# Side-chain changes in an antibody Fv modelled against a KTSC domain-containing protein

The target was a KTSC domain-containing protein, possibly a single domain of it.

Target sequence: MNGNIEIKEWSTNDFKGKVAQRLMTDRVRFCYDPEQGIVFTAPEEYVKELIYKLMVCDGVKRRPNIYEYNK

Starting Fv, numbered sequentially along each chain: VH: QVQLVQSGGEVKKPGASVKVSCKASGYNIDTAIISWVRQAPGQGLEWMGWILSLFGLTNYEQKFQGRVTMTTDTSTGTAYMELRSLTSDDTAVYYCARGGNDDKTIFGDFYMGVWGQGTTVTVSS VL: DIQLTQSPDSLAVSLGERATINCKSSQSLYSKYEEVNFLAWYQQKPGQPPKLLIYWADTLESGVPDRFSGSGSGTDFTLTISSLQAEDVAVYYCQQDLSLTATFGGGTKVDIK

This is the structural model for those sequences.
Amino acid sequence: MNGNIEIKEWSTNDFKGKVAQRLMTDRVRFCYDPEQGIVFTAPEEYVKELIYKLMVCDGVKRRPNIYEYNK
Amino acid sequence: QVQLVQSGGEVKKPGASVKVSCKASGYNIDTAIISWVRQAPGQGLEWMGWILSLFGLTNYEQKFQGRVTMTTDTSTGTAYMELRSLTSDDTAVYYCARGGNDDKTIFGDFYMGVWGQGTTVTVSS
Amino acid sequence: DIQLTQSPDSLAVSLGERATINCKSSQSLYSKYEEVNFLAWYQQKPGQPPKLLIYWADTLESGVPDRFSGSGSGTDFTLTISSLQAEDVAVYYCQQDLSLTATFGGGTKVDIK
Repeated sequence: MNGNIEIKEWSTNDFKGKVAQRLMTDRVRFCYDPEQGIVFTAPEEYVKELIYKLMVCDGVKRRPNIYEYNK
Repeated sequence: QVQLVQSGGEVKKPGASVKVSCKASGYNIDTAIISWVRQAPGQGLEWMGWILSLFGLTNYEQKFQGRVTMTTDTSTGTAYMELRSLTSDDTAVYYCARGGNDDKTIFGDFYMGVWGQGTTVTVSS
Repeated sequence: DIQLTQSPDSLAVSLGERATINCKSSQSLYSKYEEVNFLAWYQQKPGQPPKLLIYWADTLESGVPDRFSGSGSGTDFTLTISSLQAEDVAVYYCQQDLSLTATFGGGTKVDIK
């Protein structure tokens, strides 16, 4: 159901090049702050899939630490 | 205000290379998406690729893969597009453009809000 | 690949009258995460670079006269000039920015009748 998706804010400093590439490919807009890292808005299920793709498809060696920015 | 100022026109022979510069004023060029678009005489706009140096990302249109290199020089605030193995089909005006609106730092906007003045490249024997 | 088809190729409109330009995409340009359509419109006059008019299908760029408007969703988009001025004589291009390989329409030349 389209209207049930909750949008949250997320932040990460991990694997910034690969994260940025994925966000751009998916047309998810983001900001970059040297202290906060990449900051973007997306549903939690998107972030779970993003982490999966980073690890399985993009070859990152550890689980990216992507955390909810606006708790 | 962001401005993009490009290098002057060039005349090249087939087989040569050209490197067009695009100097940004008033901001860090590494933090913007810089696109390159060309326009042959009497023709429409043709996207060539973009660069986002902050994240080490480039994306080139398939027909230019292997012939084009896009780079930036942070110390001078200048973007470069080099096109190799020129033919007469490469005669065009070459534009650089910054993604998003003037003074925006939000990434993921590929609409082109700020354009350079264009650089005419003529390839003739 | 996303293909954009503009129509008409050219049109002539009397001063003060409405001009309508269409752009059709081979795929939907709607993004559910950003809740916008990733389509932009540009104006280009001879000897000049393109100038951004509209982004996200219907958002007017700062400094662009409000006689310009964009509409449409999904695959079908329209640029409207509500009251054509002499300075609006130009070629107009649509552009999708949904994919990382930006695609332009073929252009529409607008002249005064």

All structures and outcomes described here were computed, and none was measured experimentally.

(1) The first mutant changed heavy-chain F to Y at position 107 and F to L at position 110, both in CDR-H3. F107 had lain along target F30, C31 and Y32, hydrogen-bonded backbone to backbone with F30, while F110 had touched target M24 and R27. The pair was expected to strengthen the complex and became the current lead. Y107 preserved the ring's contacts, whereas L110 kept only R27, so the contacts did not explain the gain.

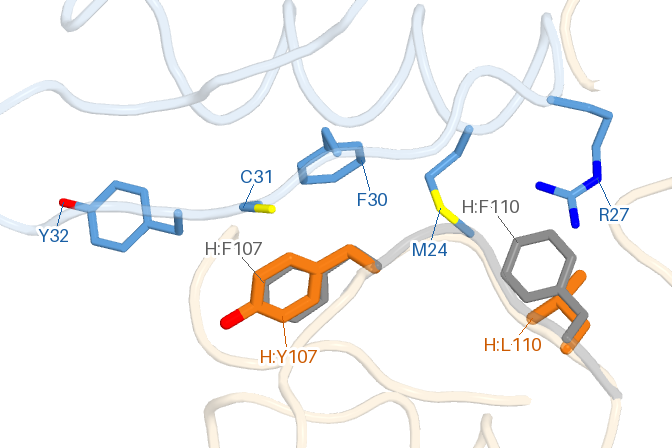
Heavy-chain F107Y and F110L near target M24, R27 and F30 to Y32, with old side chains gray, new ones orange and target residues blue. Throughout, dashed lines are the polar contacts of just the one model drawn; the text goes by what most predictions agree on, which may be fewer bonds.

(2) Heavy-chain L to V at position 54, beside target Y32, accompanied Y to R at 107 and G to R at 108. Y107 had followed the target's F30 to Y32 segment, and the G108 backbone had bonded to target R27. Predicted affinity was far lower than the current lead's. V54 still reached Y32, but R107 lost the backbone pairing and R108 sat close to R27, where like charges probably repelled.

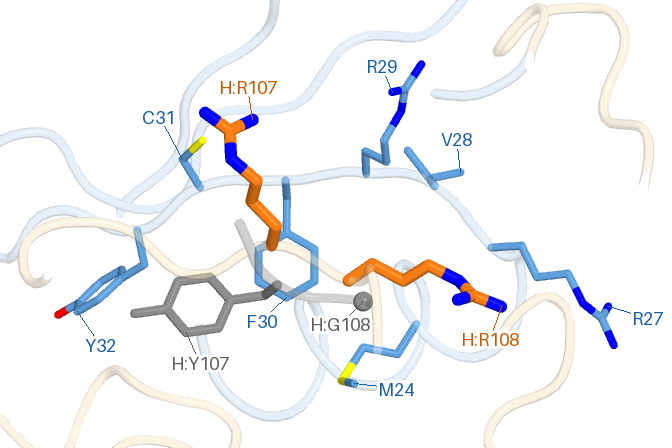
Heavy-chain Y107R and G108R with target M24 and R27 to Y32.

(3) The heavy-chain changes were I to P at position 33 and F to L at 55; the light-chain changes were F to W at 38 and L to I at 100. I33 and L100 had touched target M24, F38 had touched R27, and F55 had nestled among K16, A20, F30, Y32 and I38. The mutant was predicted to bind less readily. I100 kept M24 and W38 shifted to R29, but P33 lost its contact and L55 retained only K16, suggesting poorer hydrophobic filling.

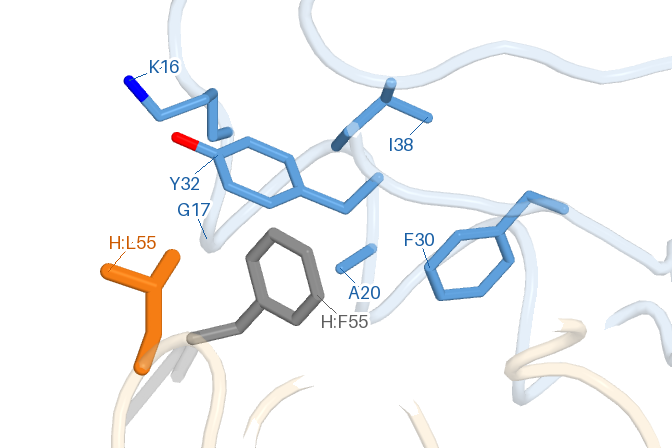
Heavy-chain F55L among target K16, A20, F30, Y32 and I38.

(4) Heavy-chain T to V at position 105 joined light-chain E to Q at 34, L to D at 100 and A to L at 102. T105 had grazed target C31, E34 had formed a salt bridge and hydrogen bond with R29, L100 had touched M24, and A102 had lacked a stable contact. The computed verdict was a gain, making this the current lead. Q34 only brushed the target, D100 met T25, and V105 and L102 added no contacts. The cause was unclear, but the E34 salt bridge appeared dispensable.

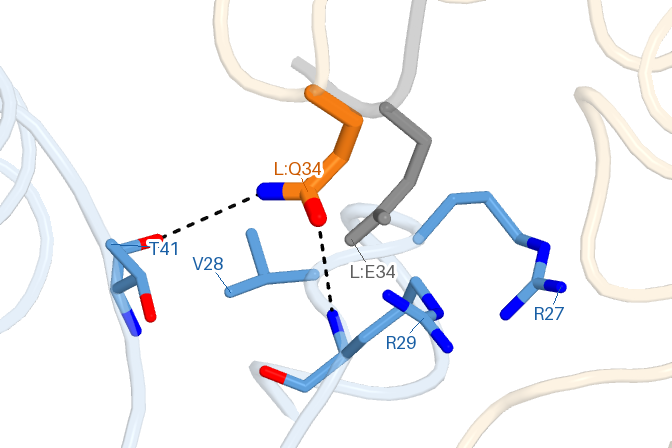
Light-chain E34Q beside target R27, V28, R29 and T41.

(5) This mutant changed heavy-chain I to V at position 33, L to R at 57, G to A at 108 and L to E at 110. I33 had touched target M24, L57 the helical A20 and Q21, G108 R27, and L110 both M24 and R27. The changes were expected to weaken the complex severely. No reliable binding arrangement emerged; placing charges at two nonpolar contacts may have contributed.

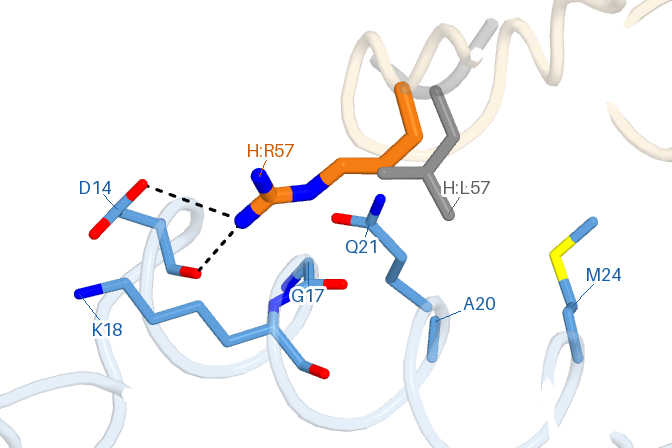
Heavy-chain L57R near target G17, K18, A20, Q21 and M24.

(6) Three heavy-chain positions reverted: V to T at 105, Y to F at 107 and L to F at 110. The outgoing residues had, respectively, grazed target C31, followed F30 to Y32, and touched M24 and R27. With the reversions in place, predicted affinity fell. Those contacts all persisted, and heavy-chain L52 regained M24. The result agreed with the first mutant, again without a structural explanation.

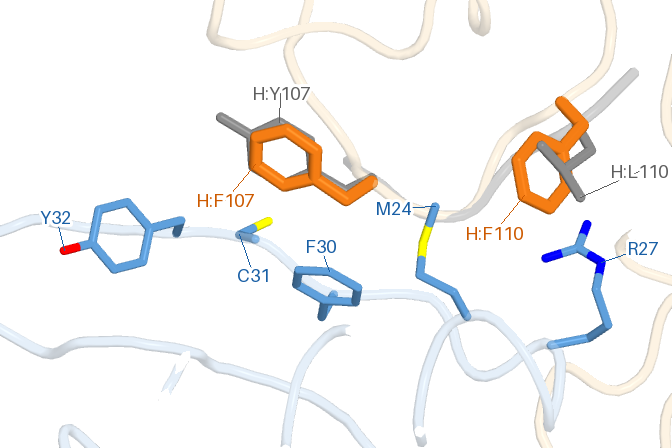
Heavy-chain Y107F and L110F with target M24, R27 and F30 to Y32.

(7) Heavy-chain G to V at position 108 came with light-chain Y to H at 33 and Q to I at 34. G108 had bonded to target R27, Y33 had rested on P43 and Y46, and Q34 had skimmed R27 to R29 and T41. The modelled antibody bound much less readily. V108 kept the bond and pressed against M24 and V28 to F30, while H33 left P43 and Y46, and I34 only grazed R29. The added contacts at 108 may have represented crowding.

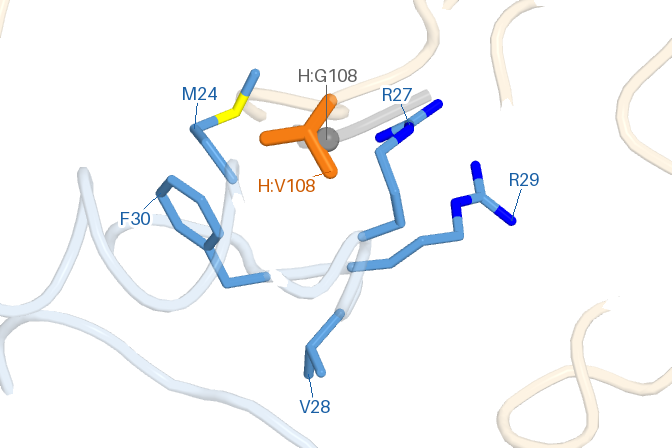
Heavy-chain G108V against target M24 and R27 to F30.

(8) Heavy-chain F to G at position 55 and L to K at 110 were combined with light-chain Y to H at 33 and F to Y at 38. F55 had occupied the target's patch around A20 and F30, L110 had touched M24 and R27, Y33 had covered P43 and Y46, and F38 had met R27. The prediction was a large loss. The antibody could not be placed with confidence, plausibly because a central ring was gone and a positive charge had been introduced near R27.

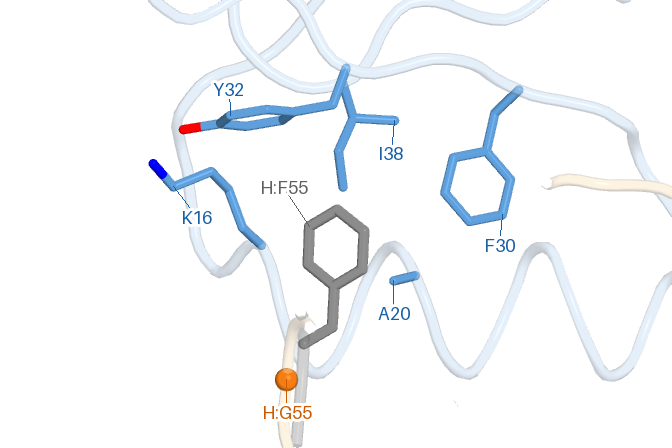
Heavy-chain F55G, overlaid on the earlier design's pose, with target K16, A20, F30, Y32 and I38.

(9) The light-chain changes were Y to F at position 33, which had contacted target P43 and Y46, and S to T at 99, which had grazed R27. They were expected to leave the complex essentially unchanged, and the current lead stayed. F33 rested on V28 and P43, and T99 made a backbone hydrogen bond to R27. The tyrosine hydroxyl therefore seemed inessential, at least alongside T99.

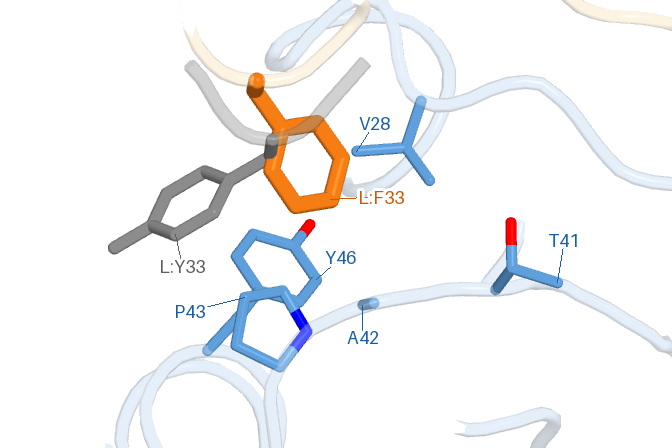
Light-chain Y33F near target V28, P43 and Y46.

(10) In CDR-H2, heavy-chain L to I at position 52 accompanied F to A at 55. L52 had only brushed target F30, whereas F55 had touched K16, A20, F30, Y32 and I38. Affinity was predicted to be lower. I52 reached M24, but A55 merely grazed G17; a methyl group probably could not fill the space left by the ring.

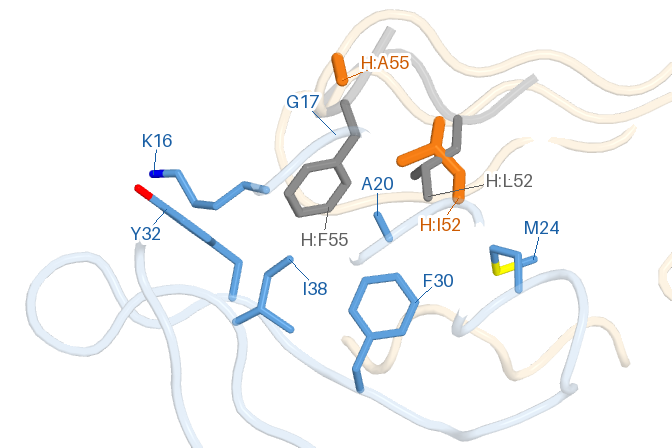
Heavy-chain F55A and L52I near target G17, A20, M24, F30 and Y32.

(11) Heavy-chain I to T at position 106 was paired with light-chain D to M at 100. I106 had leaned on target R29, and D100 on T25. The resulting antibody was predicted to bind less readily. M100 touched both M24 and T25, but T106 lost R29, perhaps being too small and polar to cover the arginine's aliphatic stem.

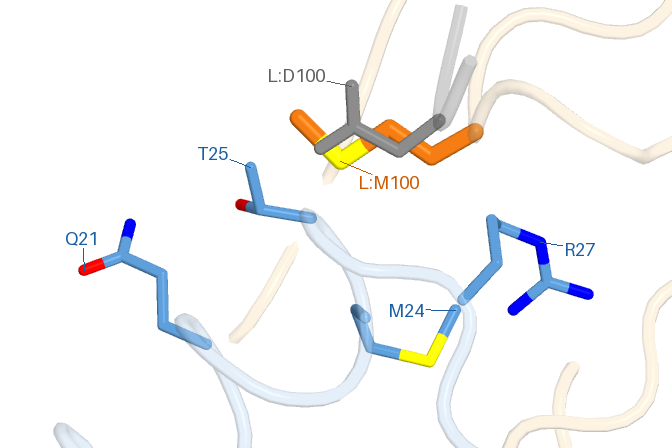
Light-chain D100M beside target Q21, M24, T25 and R27.

(12) Heavy-chain Y to N at position 107, G to V at 108 and L to D at 110 joined light-chain S to E at 99. Y107 had paired with target F30, G108 had bonded to R27, L110 had touched M24 and R27, and S99 had grazed R27. The computed verdict was a heavy loss. No dependable pose was found, suggesting that acids near R27 could not make up for disrupting the core of CDR-H3.

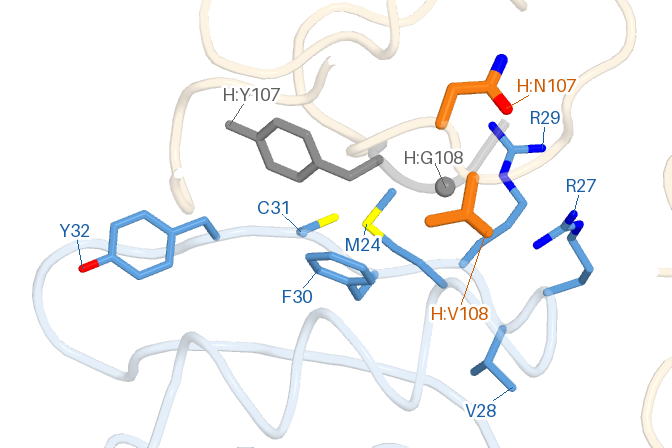
Heavy-chain G108V and Y107N with target M24 and R27 to Y32.

(13) This mutant carried heavy-chain F to Y at position 55 and V to I at 105, with light-chain Q to F at 34 and F to D at 38. F55 had filled the target's F30 patch, V105 and Q34 had made glancing contacts, and F38 had touched R27. The set was expected to weaken the complex. Y55 lost F30 and Y32, I105 had no stable contact, and F34 met V28 and R29. Light-chain D38 and D97 formed salt bridges with R29, which apparently did not offset the lost packing, including that of light-chain W56 on R29.

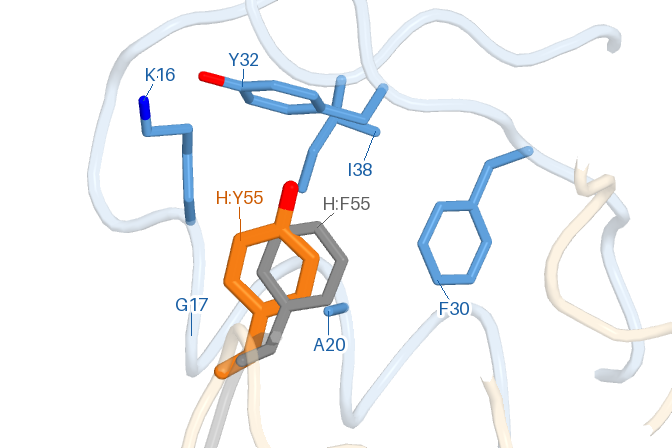
Heavy-chain F55Y among target K16, G17, A20, F30, Y32 and I38.

(14) Heavy-chain V to F at position 105 and I to E at 106 came with light-chain D to W at 100. The old residues had grazed target C31, leaned on R29 and touched T25, respectively. Predicted affinity dropped sharply. F105 found no stable partner, W100 shifted to Q21, and E106 gained a salt bridge with R29. The contacts did not account for so large a loss, although the two bulky rings may have fitted poorly.

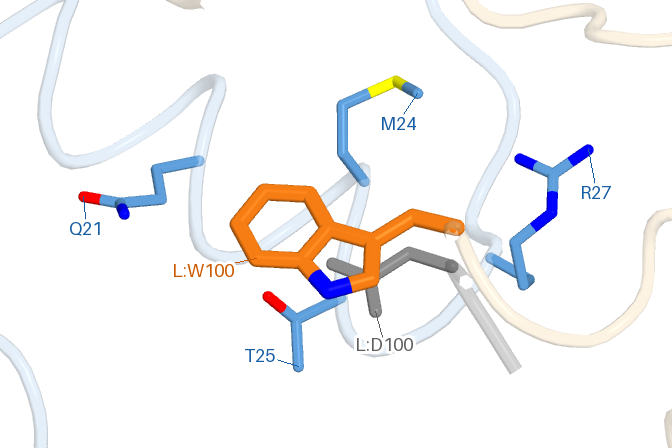
Light-chain D100W near target Q21, M24, T25 and R27.

(15) Heavy-chain W to F at position 50, L to F at 57 and G to W at 108 accompanied light-chain Y to I at 33. W50 had touched target M24, L57 A20 and Q21, G108 R27, and Y33 P43 and Y46. The mutant was modelled as binding far less readily. F50, F57 and W108 all met M24, and I33 touched V28 and P43. The backbone bonds from heavy-chain 107 and 108 disappeared, suggesting that tryptophan had displaced the loop.

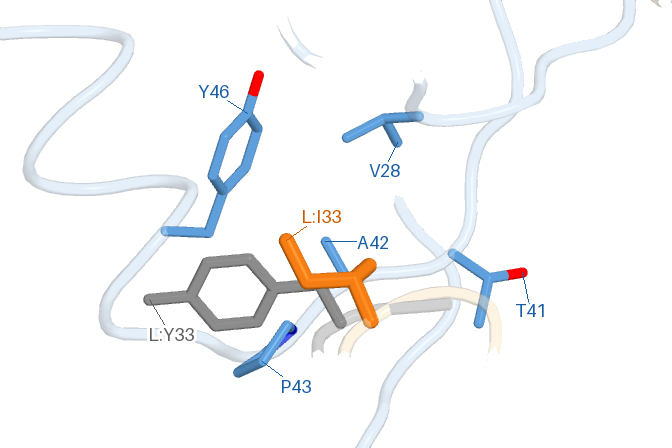
Light-chain Y33I near target V28, P43 and Y46.

(16) The light-chain changes were V to R at position 36, F to L at 38 and E to A at 61. Only F38 had held a stable contact, with target R27. The prediction was a gain, and this mutant became the current lead. L38 and A61 made no lasting contact, and R36 approached the like-charged R29. Light-chain Q34 acquired a hydrogen bond to the R27 backbone, so a resettling of CDR-L1 may have helped.

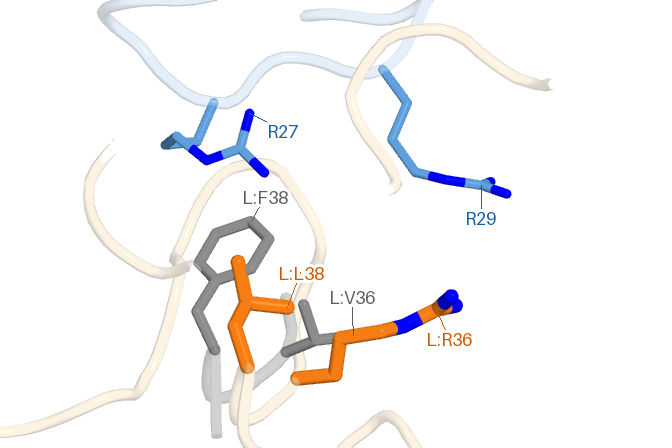
Light-chain V36R and F38L beside target R27 and R29.

(17) Heavy-chain W to I at position 50 and I to W at 106 joined light-chain E to Q at 35 and D to F at 100. W50 had touched target M24 and I106 R29; E35 had lacked a stable contact, and D100 had skimmed Q21, M24, T25 and R27. The changes were expected to weaken the complex. W106 spread over R29 to C31, F100 met M24, and Q35 stayed clear. Heavy-chain I50 and I33 both lost M24, which possibly outweighed the new contacts.

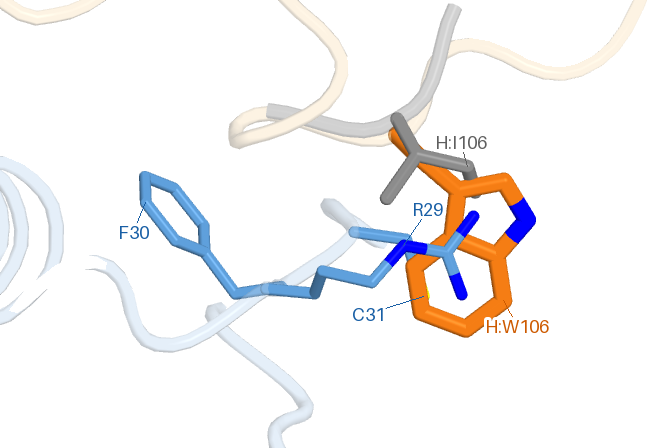
Heavy-chain I106W against target R29, F30 and C31.

(18) Heavy-chain I to T at position 33 was combined with D to Q at 109. I33 had rested on target M24, and D109 had formed a salt bridge with R29. With both changes present, predicted affinity was lower. Each new residue only grazed its partner, and heavy-chain G108 and L110 lost R27. Removing the charge may have loosened CDR-H3, though T33 could also have been responsible.

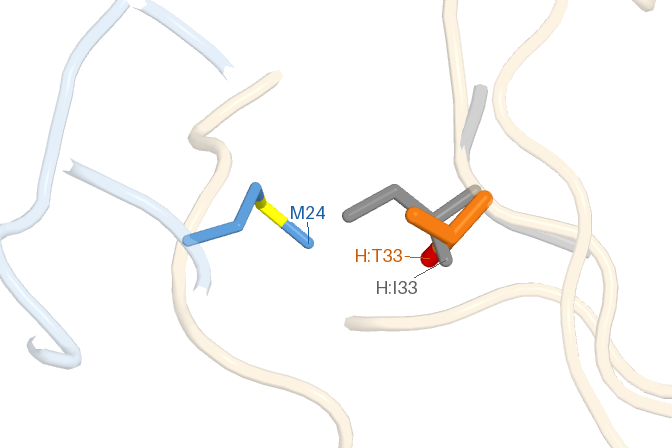
Heavy-chain I33T beside target M24.

The best design was mutant 16, which had a confidently modelled interface and was predicted to bind far better than the start. It carried heavy-chain V105, Y107 and L110 with light-chain Q34, R36, L38, A61, D100 and L102.

Final sequence: VH: QVQLVQSGGEVKKPGASVKVSCKASGYNIDTAIISWVRQAPGQGLEWMGWILSLFGLTNYEQKFQGRVTMTTDTSTGTAYMELRSLTSDDTAVYYCARGGNDDKVIYGDLYMGVWGQGTTVTVSS VL: DIQLTQSPDSLAVSLGERATINCKSSQSLYSKYQERNLLAWYQQKPGQPPKLLIYWADTLASGVPDRFSGSGSGTDFTLTISSLQAEDVAVYYCQQDLSDTLTFGGGTKVDIK

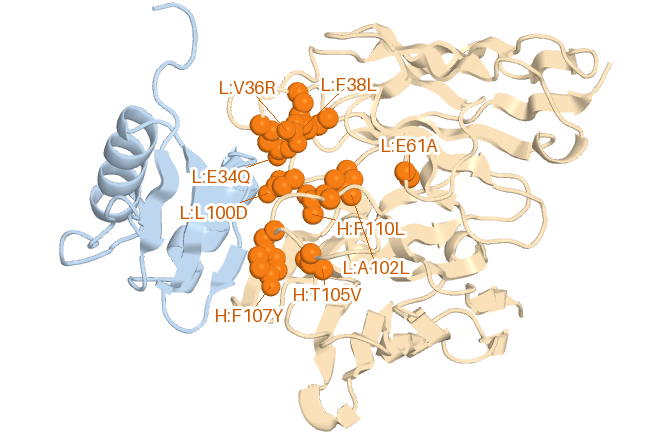
The final complex, with the target pale blue, the antibody pale orange and side chains differing from the start as orange spheres.

Because every mutant combined changes, preferences at single positions remained inferences. The predictions favored hydrophobic cover for the target's helix and neighboring residues: heavy-chain F55 against A20, F30, Y32 and I38, L54 on Y32, L57 on A20 and Q21, and I33, W50 and L110 around M24. Along the target's R27 to C31 segment, they favored heavy-chain I106, an aromatic residue at 107 with its backbone paired to F30, glycine at 108, and D109 opposite R29. In the light-chain loops, Y or F at 33 suited target P43, while Q34 and D97 engaged R27 and W56 lay on R29.

The predictions disfavored mutants that replaced heavy-chain F55, put any side chain at 108, placed a charge at 110, or shrank I33 or W50. Extra salt bridges to target R29 did not rescue the mutants that gained them. Overall, the modelled target favored close nonpolar packing and an undisturbed CDR-H3 backbone over added charge or bulk.